# Substitutions in a nanobody against 8-oxo-dGTP diphosphatase

The target is a bacterial 8-oxo-dGTP diphosphatase, and the binder is a nanobody.

Target sequence: MIYKKIPKDFSPKFQVVSCYLEYQGTLLFLHRPEHKSQGGKWGMPAGKVEAGETTEEALVREIKEEAGVEINKNKLHYLDKIAVRHSEYDFIYHMYKIELNEIPKIKINPAEHQDYKWATPQDALSLDLVTDLDECIKMYH

Starting nanobody: EVQLVESGGGLVQAGESLRLSCAASGSSSRIYEMGWYRQPPGKQREGVAAIEFMGITVYAESVKGRFAISKANAKNTVYLQMNSLRPEDTAVYYCKVKTSSGVYWGQGTQVTVSS

Predicted structure:
């Protein structure tokens, strides 16, 4: 079950954060390695919130780890959250955006991703995207 | 209509591994969720592992660290790698797929883990 409005009795087991990095109308996409879940598909920087982190702190860490980019958490814009309820694994998926004034130097970790690409929202819809990302792009861009 | 074919079950000893697979075929409906459930003898069906919203993987606490769910890129096939199997993992394992047209279940594949 996927909810845009959080159910009153919702008690999430964990939280996930993701971020659209935007530069001059393009978004950053990361190419997942073939051996991982949804291998070979394109996604955006994302990861689980760890104990003691805020959602924004988790994003700073994940973007640095996955793309080698230092961001200012005060420039993050919160877009939306989705509550996911599945038997024993309730979680919240948070979506953020940050608009960059300069194109960053991307340094991917080859153990985590195999490539990267900047694409407009429209061009990105032609990529082999991770599940649901096409609908999220249409909704927020 | 979506058809689901599970395979890879069997009888193994505790500590061994099995790999289940589930191939989805039929209508080209968008798949929103693929996962594994199990029904132990005399118990209710319970969630094991799933690929959820935005490709997030979730696991039952009892299997976390031992089981891994994955999906083949081009084939609408989901796998469950089951390592360090225990007798309490004995169950019928079911593939579940959620699409825009509904929820579909496989016929089930038996996994039996003996001590």
């Amino acid at each position: 079950m996927i909810y845009k409005k959080i159910p009153k009795d919702f008690s999430p087991k964990f939280q996930v954060v993701s971020c659209y990095l935007e530069y001059q109308g393009t978004l950053l996409f990361l190419h997942r390695p073939e051996h991982k879940s949804q291998g070979g598909k394109w996604g955006m920087p994302a990861g689980k919130v760890e104990a003691g982190e805020t959602t924004e702190e988790a994003l700073v860490r994940e973007i640095k780890e996955e793309a080698g980019v230092e961001i200012n958490k005060n420039k993050l814009h919160y877009l939306d959250k989705i509550a996911v309820r599945h038997s024993e694994y309730d979680f919240i998926y948070h979506m953020y955006k940050i608009e960059l004034n300069e194109i960053p130097k991307i340094k991917i970790n080859p153990a985590e991703h195999q490539d990267y690409k900047w694409a407009t929202p429209q061009d990105a819809l032609s990529l082999d995207l991770v599940t649901d990302l096409d609908e999220c792009i249409k909704m927020y861009h | 209509e979506v058809q689901l074919v599970e395979s890879g079950g069997g009888l193994v000893q505790a500590g061994e591994s099995l790999r289940l697979s589930c191939a989805a075929s039929g209508s080209s409906s968008r798949i929103y969720e693929m996962g594994w459930y199990r029904q132990p003898p005399g118990k209710q069906r319970e969630g094991v592992a799933a690929i959820e919203f935005m490709g997030i993987t979730v696991y039952a606490e009892s299997v976390k660290g031992r089981f891994a769910i994955s999906k083949a890129n081009a084939k609408n096939t989901v796998y469950l790698q089951m390592n360090s199997l225990r007798p309490e993992d004995t169950a019928v394992y079911y593939c579940k797929v959620k699409t825009s047209s509904g929820v579909y279940w496989g016929q089930g594949t038996q996994v039996t883990v003996s001590s």

Everything said here about structure and binding is a computer prediction, resting on how a model scores the interface, and none of it has been measured.

## 1. Phe53Tyr

Q: The first parent is the starting nanobody. Counting residues sequentially along the chain, position 53 lies in CDR2. What happens when Phe53Tyr adds a hydroxyl to its aromatic ring?

A: The design is expected to be a weaker binder, so Phe53 stays. The model finds no trustworthy placement for either version, so no contacts explain the drop.

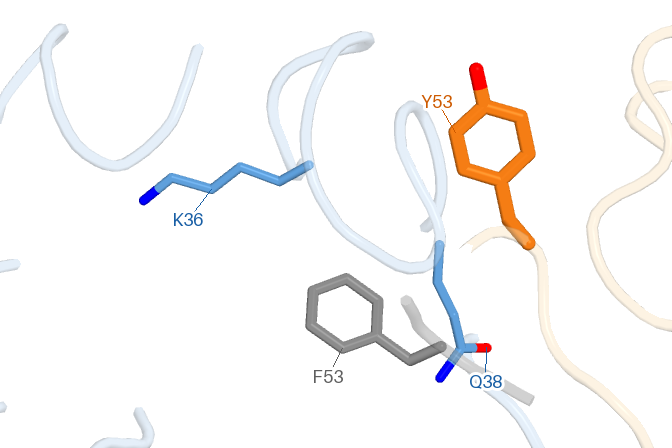
Close-up of Phe53Tyr, old binder laid onto the new pose: old side chain gray, new one orange, target residues Lys36 and Gln38 blue. In every panel, a dashed line is a polar contact in that particular model; only those that persist from model to model count as bonds in the text.

## 2. Arg30Thr + Gly55Ile

Q: One substitution swaps a positive CDR1 side chain for a small polar one; the other gives a CDR2 glycine a greasy, branched side chain. How does the pair fare?

A: Predicted binding is reduced, and the parent is kept. Neither residue has a dependable modelled position before or after, so the loss can't be assigned to either substitution.

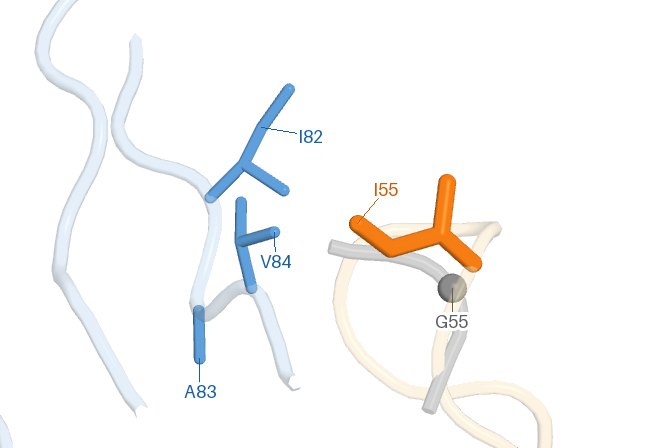
Close-up of Gly55Ile, old binder laid onto the new pose, with target residues Ile82, Ala83 and Val84.

## 3. Val58Tyr

Q: Position 58 is near the end of CDR2. Does a large aromatic side chain serve better there than a small aliphatic one?

A: Not in this parent: the substitution is predicted to be harmful, and Val58 remains. With no reliable pose on either side of the change, the result says little about tyrosine's fit at this position.

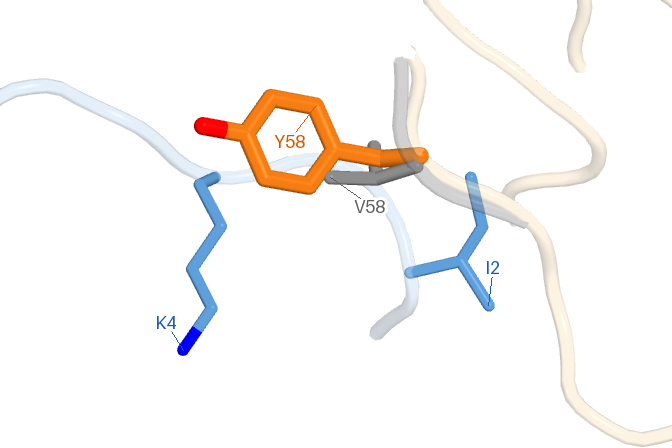
Close-up of Val58Tyr, old binder laid onto the new pose, with target residues Ile2 and Lys4.

## 4. Ile51Val + Ile56Thr

Q: Both substitutions trim CDR2 isoleucines, one to a shorter aliphatic residue and the other to a polar one. What do they do together?

A: Computed binding goes down, and both isoleucines are retained. Less greasy surface may play a part, but the model places neither version with confidence, and the two effects are not separated.

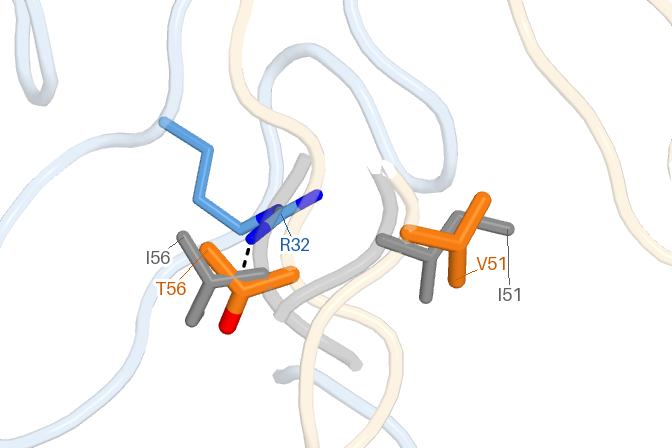
Close-up of Ile56Thr and Ile51Val, old binder laid onto the new pose, with target residue Arg32.

## 5. Thr57Tyr

Q: Thr57, also in CDR2, is small and polar. What if it becomes a bulky aromatic?

A: The modelled interaction gets weaker, so the parent keeps Thr57. Once more there is no settled pose to compare, and the cause stays open.

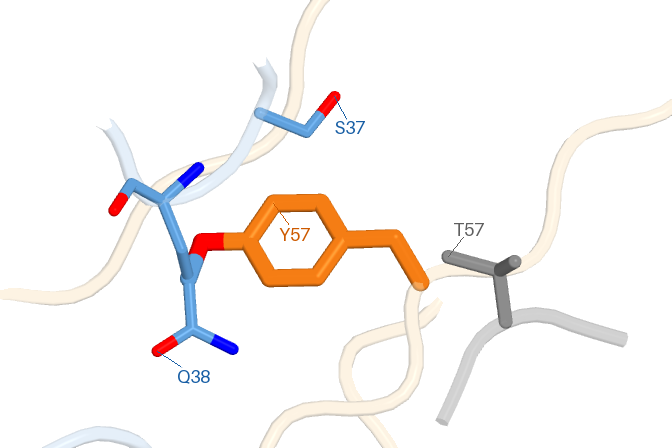
Close-up of Thr57Tyr, with target residues Ser37 and Gln38.

## 6. Glu52Tyr

Q: Glu52 puts a negative charge in the middle of CDR2. Does replacing it with a neutral aromatic help?

A: No, this design is predicted to bind less well than its parent, and Glu52 stays. Removing the charge is not enough in this form, though without a confident pose the contacts cannot say why.

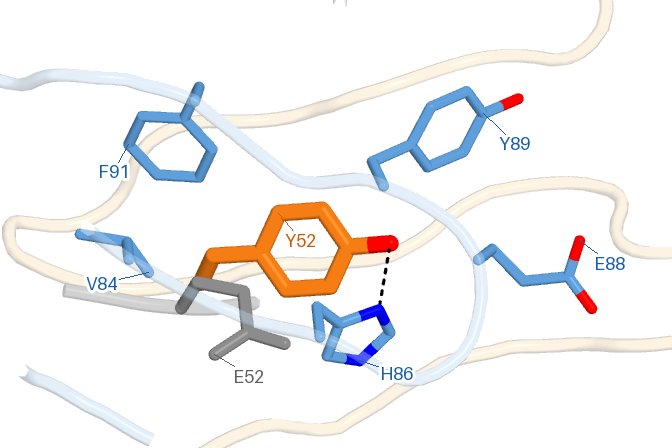
Close-up of Glu52Tyr, with target residues Val84, His86, Glu88, Tyr89 and Phe91.

## 7. Glu52Leu + Phe53Tyr

Q: Here Glu52 becomes an aliphatic residue while neighboring Phe53 becomes tyrosine. What does the pair do?

A: It is expected to be a stronger binder, and both substitutions enter the parent. Contacts can now be read: Leu52 lies against the target's His86 and Phe91, while Tyr53 nestles among Ile2, Ile82, Val84, Tyr93, Met95 and Asp132. A greasy leucine probably suits this largely aromatic and aliphatic surface better than a charged glutamate. Phe53Tyr alone did not help, but Glu52Leu alone is untested, so the gain belongs to the pair.

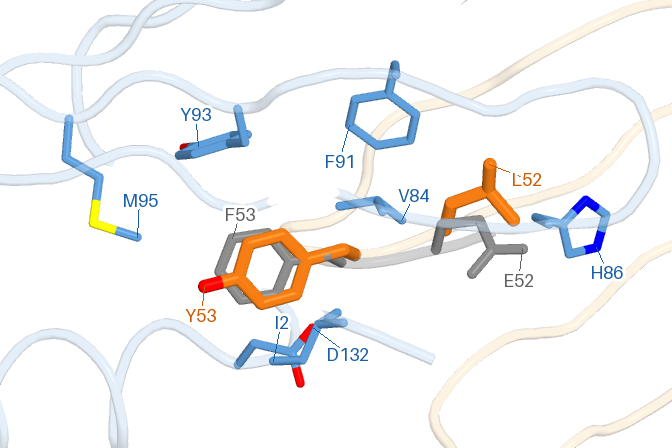
Close-up of Phe53Tyr and Glu52Leu, with target residues including Ile2, Val84, His86, Phe91 and Tyr93.

## 8. Ile51Trp + Tyr59Phe

Q: One CDR2 substitution greatly enlarges Ile51; the other strips the hydroxyl from Tyr59. Is the new parent improved?

A: Predicted binding is reduced, and neither change is carried forward. In the parent, Ile51 rests on the target's Gln38 and Tyr59 lightly meets Tyr89. Both residues lose their confident placement in the new design. The bulk of tryptophan may be hard to accommodate, but the pair leaves that unproven.

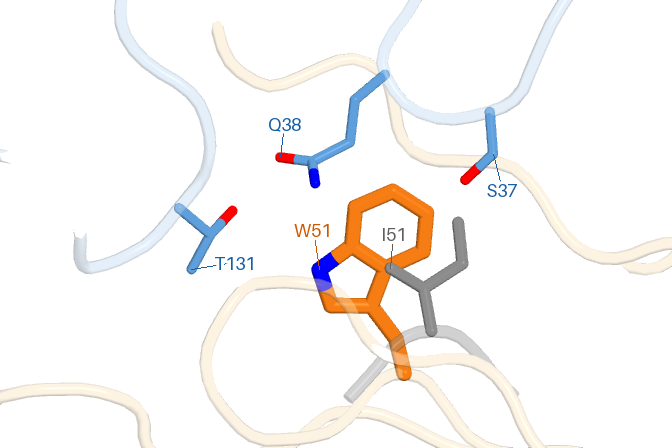
Close-up of Ile51Trp, with target residues Ser37, Gln38 and Thr131.

## 9. Lys98Pro + Thr99Ile

Q: These substitutions move to CDR3, replacing a positive residue and a polar one with proline and isoleucine. What follows?

A: Computed binding goes up by a large margin, and both join the parent. Yet their own contacts are meager: position 98 only grazes the target's Met1 before and after, and Ile99 gains a similarly light touch. The clearer change is in CDR1, where binder Tyr32 now packs against Ile2 and Asp132 and hydrogen-bonds to Glu135. Binder Lys71 also no longer sits near the like-charged Lys41, while Asn73 loses a hydrogen bond to Asp128. The benefit may therefore be indirect, and how the two substitutions share it is unknown.

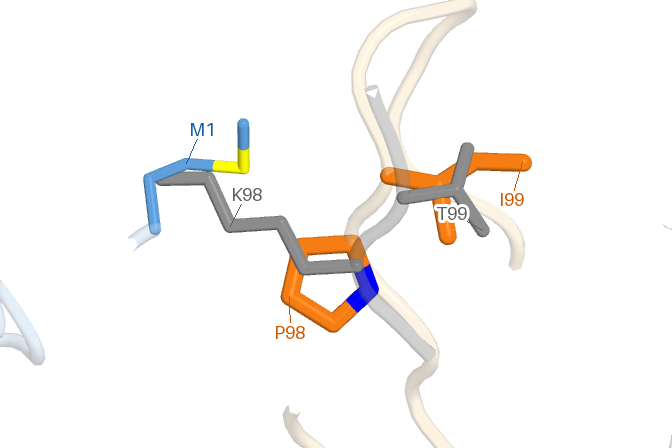
Close-up of Lys98Pro and Thr99Ile, old binder laid onto the new pose, with target residue Met1.

## 10. Ile99Trp

Q: Could a much larger aromatic at position 99 in CDR3 make more of its place?

A: Predicted binding is essentially unchanged, and the parent keeps Ile99. Isoleucine and tryptophan each make only slight contact with the target's Met1, which fits the flat result: extra size appears to find little extra surface here.

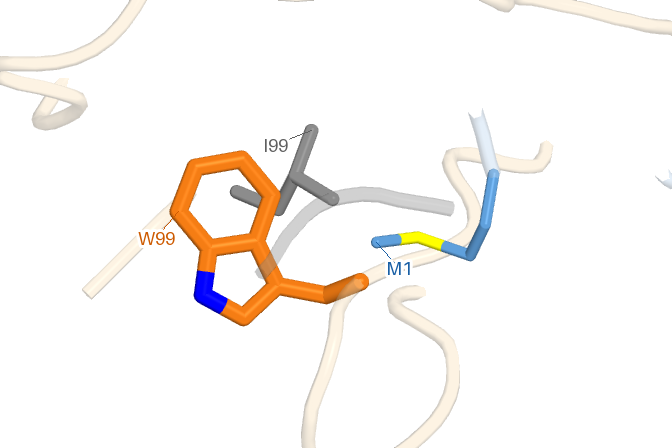
Close-up of Ile99Trp, with target residue Met1.

## 11. Tyr32Val

Q: Tyr32 is in CDR1. What does the interface make of a small aliphatic side chain in its place?

A: The substitution is predicted to be harmful, so Tyr32 stays. Tyrosine packs on the target's Ile2, Asp132 and Glu135 and hydrogen-bonds to Glu135; valine merely skims Thr131 and Asp132. Glu33 also loses its hydrogen bond to His86, and Asn73 its packing on Thr131. Valine has neither an aromatic ring nor a hydrogen-bonding group, which likely accounts for much of the loss.

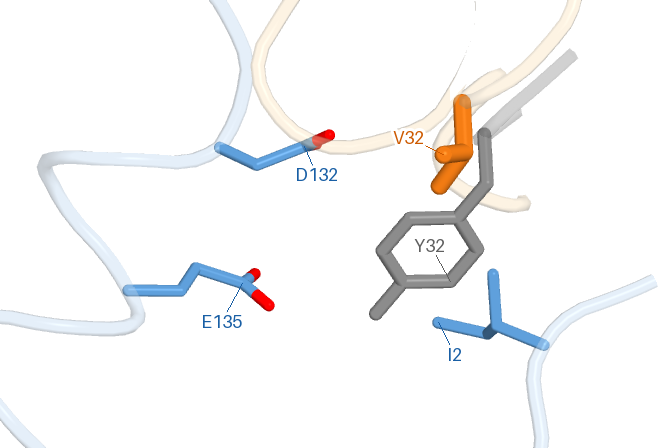
Close-up of Tyr32Val, with target residues Ile2, Asp132 and Glu135.

## 12. Met54Val + Val58Ile

Q: Both CDR2 substitutions stay aliphatic or nearly so: Met54 is shortened and Val58 slightly lengthened. Is that a fair trade?

A: The design is expected to be a weaker binder, and neither change is kept. Met54 packs on the target's Tyr93, Asp132, Leu133 and Cys136, whereas Val54 reaches only Tyr93. The backbone hydrogen bond from position 54 to Asp132 survives. Position 58 rests on Tyr89 either way, and Ile51 gains contact with Thr131. The shorter side chain at 54 is the likelier culprit, though the pair does not prove it.

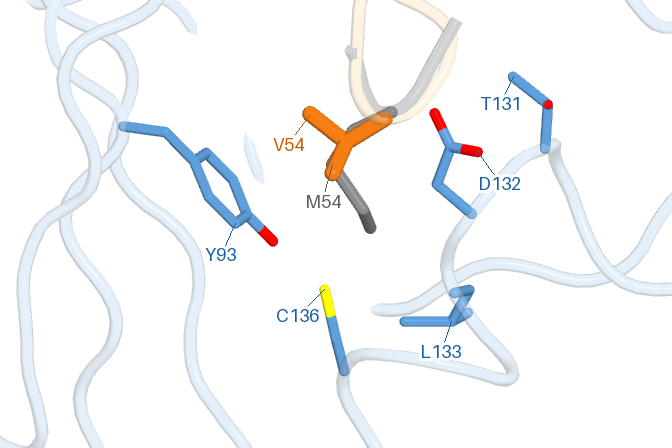
Close-up of Met54Val, with target residues Tyr93, Thr131, Asp132, Leu133 and Cys136.

## 13. Tyr32Asp + Tyr53Trp

Q: This design puts an acid at position 32 in CDR1 and a larger aromatic at 53 in CDR2. How do they fare together?

A: The modelled interaction gets much weaker, and both tyrosines remain. Asp32 gives up Tyr32's packing and hydrogen bond and sits near the target's Asp132, where two negative charges should repel. Trp53 keeps contact with Ile2, Ile82, Val84, Tyr93 and Asp132 and adds Cys136. Arg30 loses its packing on Glu135, and a few new contacts elsewhere do not compensate. The acid looks the more probable cause, but the substitutions were not separated.

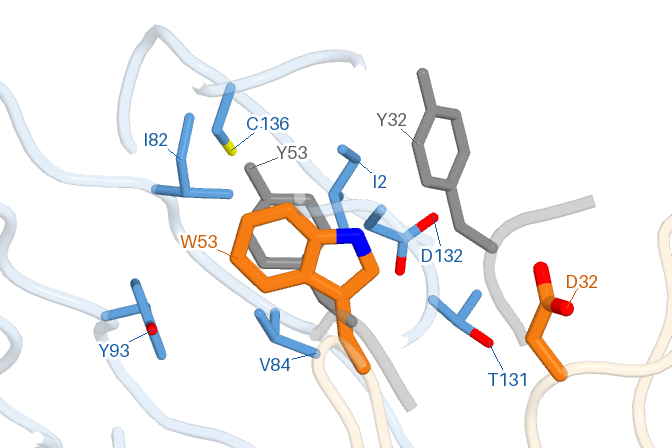
Close-up of Tyr53Trp and Tyr32Asp, with target residues including Ile2, Val84, Tyr93 and Asp132.

## 14. Ala50Pro + Ile99Val

Q: Ala50, at the start of CDR2, becomes a rigid proline, while Ile99 in CDR3 is trimmed slightly. Is the parent's binding preserved?

A: Far from it: predicted binding is sharply reduced, and the parent stands. Ala50 packs on the target's His86 and Ile99 lightly meets Met1, but neither replacement has a reliable placement. Proline restricts the backbone and may disturb the loop, although the pair leaves this uncertain.

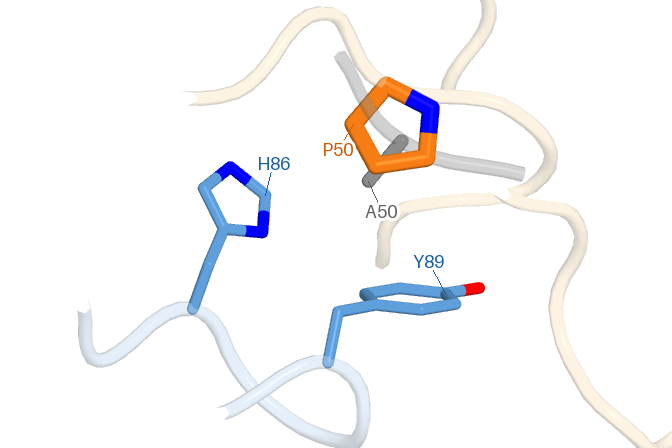
Close-up of Ala50Pro, with target residues His86 and Tyr89.

## 15. Val58Tyr

Q: The substitution from the third design returns, now in a parent carrying Leu52, Tyr53, Pro98 and Ile99. What does it do here?

A: Computed binding goes up, and Tyr58 joins the parent. Val58 packs on the target's Tyr89 alone; Tyr58 covers both His86 and Tyr89, and the backbone of neighboring Thr57 gains a hydrogen bond to Tyr89. A broad aromatic side chain probably suits these two ring-bearing residues. The same substitution failed in the starting nanobody, so its value seems to depend on its surroundings.

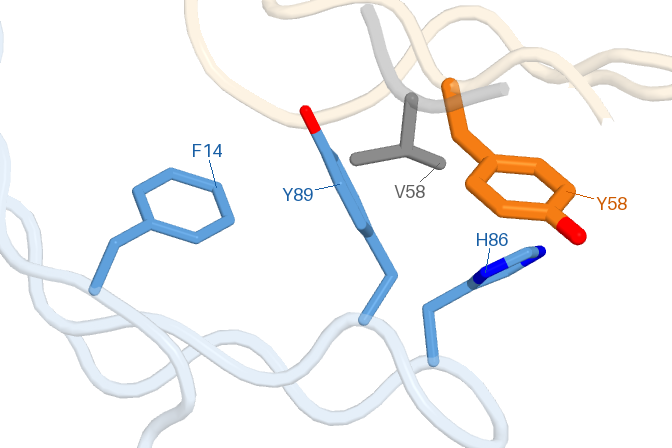
Close-up of Val58Tyr, with target residues Phe14, His86 and Tyr89.

## 16. Leu52Gln

Q: Leu52 is central to CDR2. Can a polar, uncharged side chain of similar length stand in for it?

A: This substitution is predicted to be very harmful, and Leu52 stays. Leucine packs on the target's His86, Tyr89 and Phe91; with glutamine, the confident placement disappears. A polar amide is probably a poor match for that greasy contact.

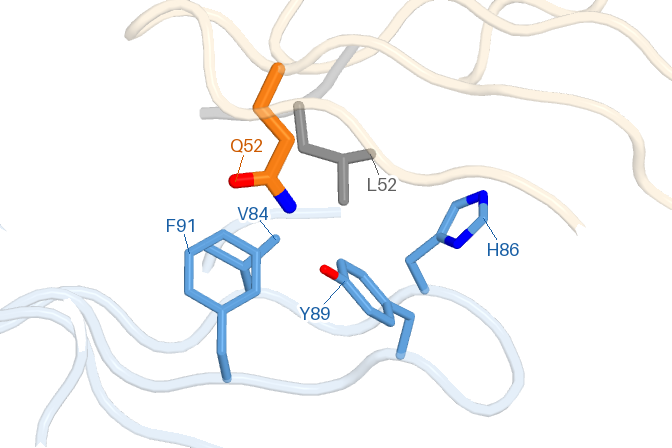
Close-up of Leu52Gln, the variant laid onto the earlier design's pose, with target residues Val84, His86, Tyr89 and Phe91.

## 17. Tyr58Val + Pro98Glu

Q: One substitution restores valine at 58 in CDR2, and the other places an acid at 98 in CDR3. Where does that leave the design?

A: It is expected to be a much weaker binder, and neither change is adopted. Val58 gives up His86, keeping Tyr89 and adding Phe14. Glu98 gains a hydrogen bond to His86, but Tyr32 loses its contacts with Ile2, Asp132 and Glu135. Losing the ring at 58 fits the earlier gain from tyrosine, yet the share due to Glu98 is unresolved.

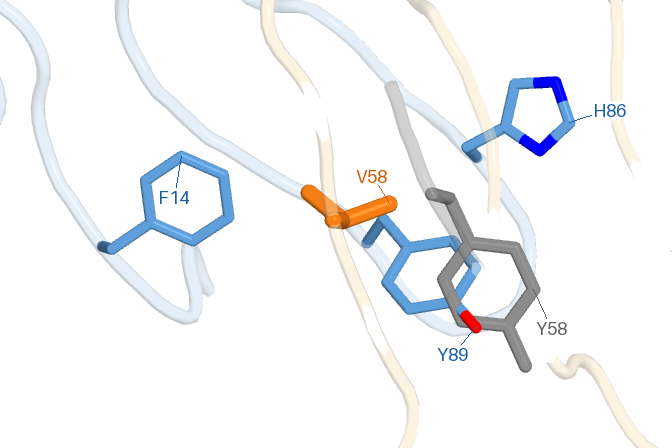
Close-up of Tyr58Val, with target residues Phe14, His86 and Tyr89.

## What this target wants from a binder

The best design overall is the fifteenth, which carries Glu52Leu, Phe53Tyr, Val58Tyr, Lys98Pro and Thr99Ile. It is predicted to bind far better than the starting nanobody, through an interface modelled with moderate confidence.

Final nanobody: EVQLVESGGGLVQAGESLRLSCAASGSSSRIYEMGWYRQPPGKQREGVAAILYMGITYYAESVKGRFAISKANAKNTVYLQMNSLRPEDTAVYYCKVPISSGVYWGQGTQVTVSS

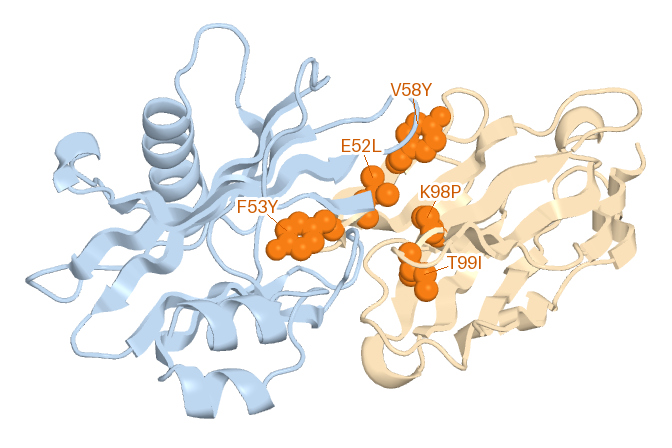
The whole final complex, target pale blue and binder pale orange, with side chains that differ from the start as orange spheres.

The predictions favor a greasy CDR2 set against the target's strands and His86. Position 52 wants an aliphatic side chain such as leucine; glutamine is strongly disfavored. Position 53 suits tyrosine, with tryptophan unresolved. Methionine at 54 reaches further than valine, though that comparison is not clean. Ile56 packs on Phe14, Val16 and Phe91, and tyrosine is favored at 58 once the surrounding interface is in place.

In CDR1, Tyr32 offers both a ring and a hydrogen bond to Glu135. Arg30 forms modelled salt bridges with Asp132 and Asp134, while the side chain of Glu33 hydrogen-bonds to His86 and the backbone of Met1. In CDR3, proline and isoleucine help as a pair, and position 99 tolerates tryptophan.

The predictions advise against losing the ring at 32, and probably against adding an acid there, beside the target's own acids. Proline at 50 and glutamate at 98 also look risky, but each was tried only alongside another substitution.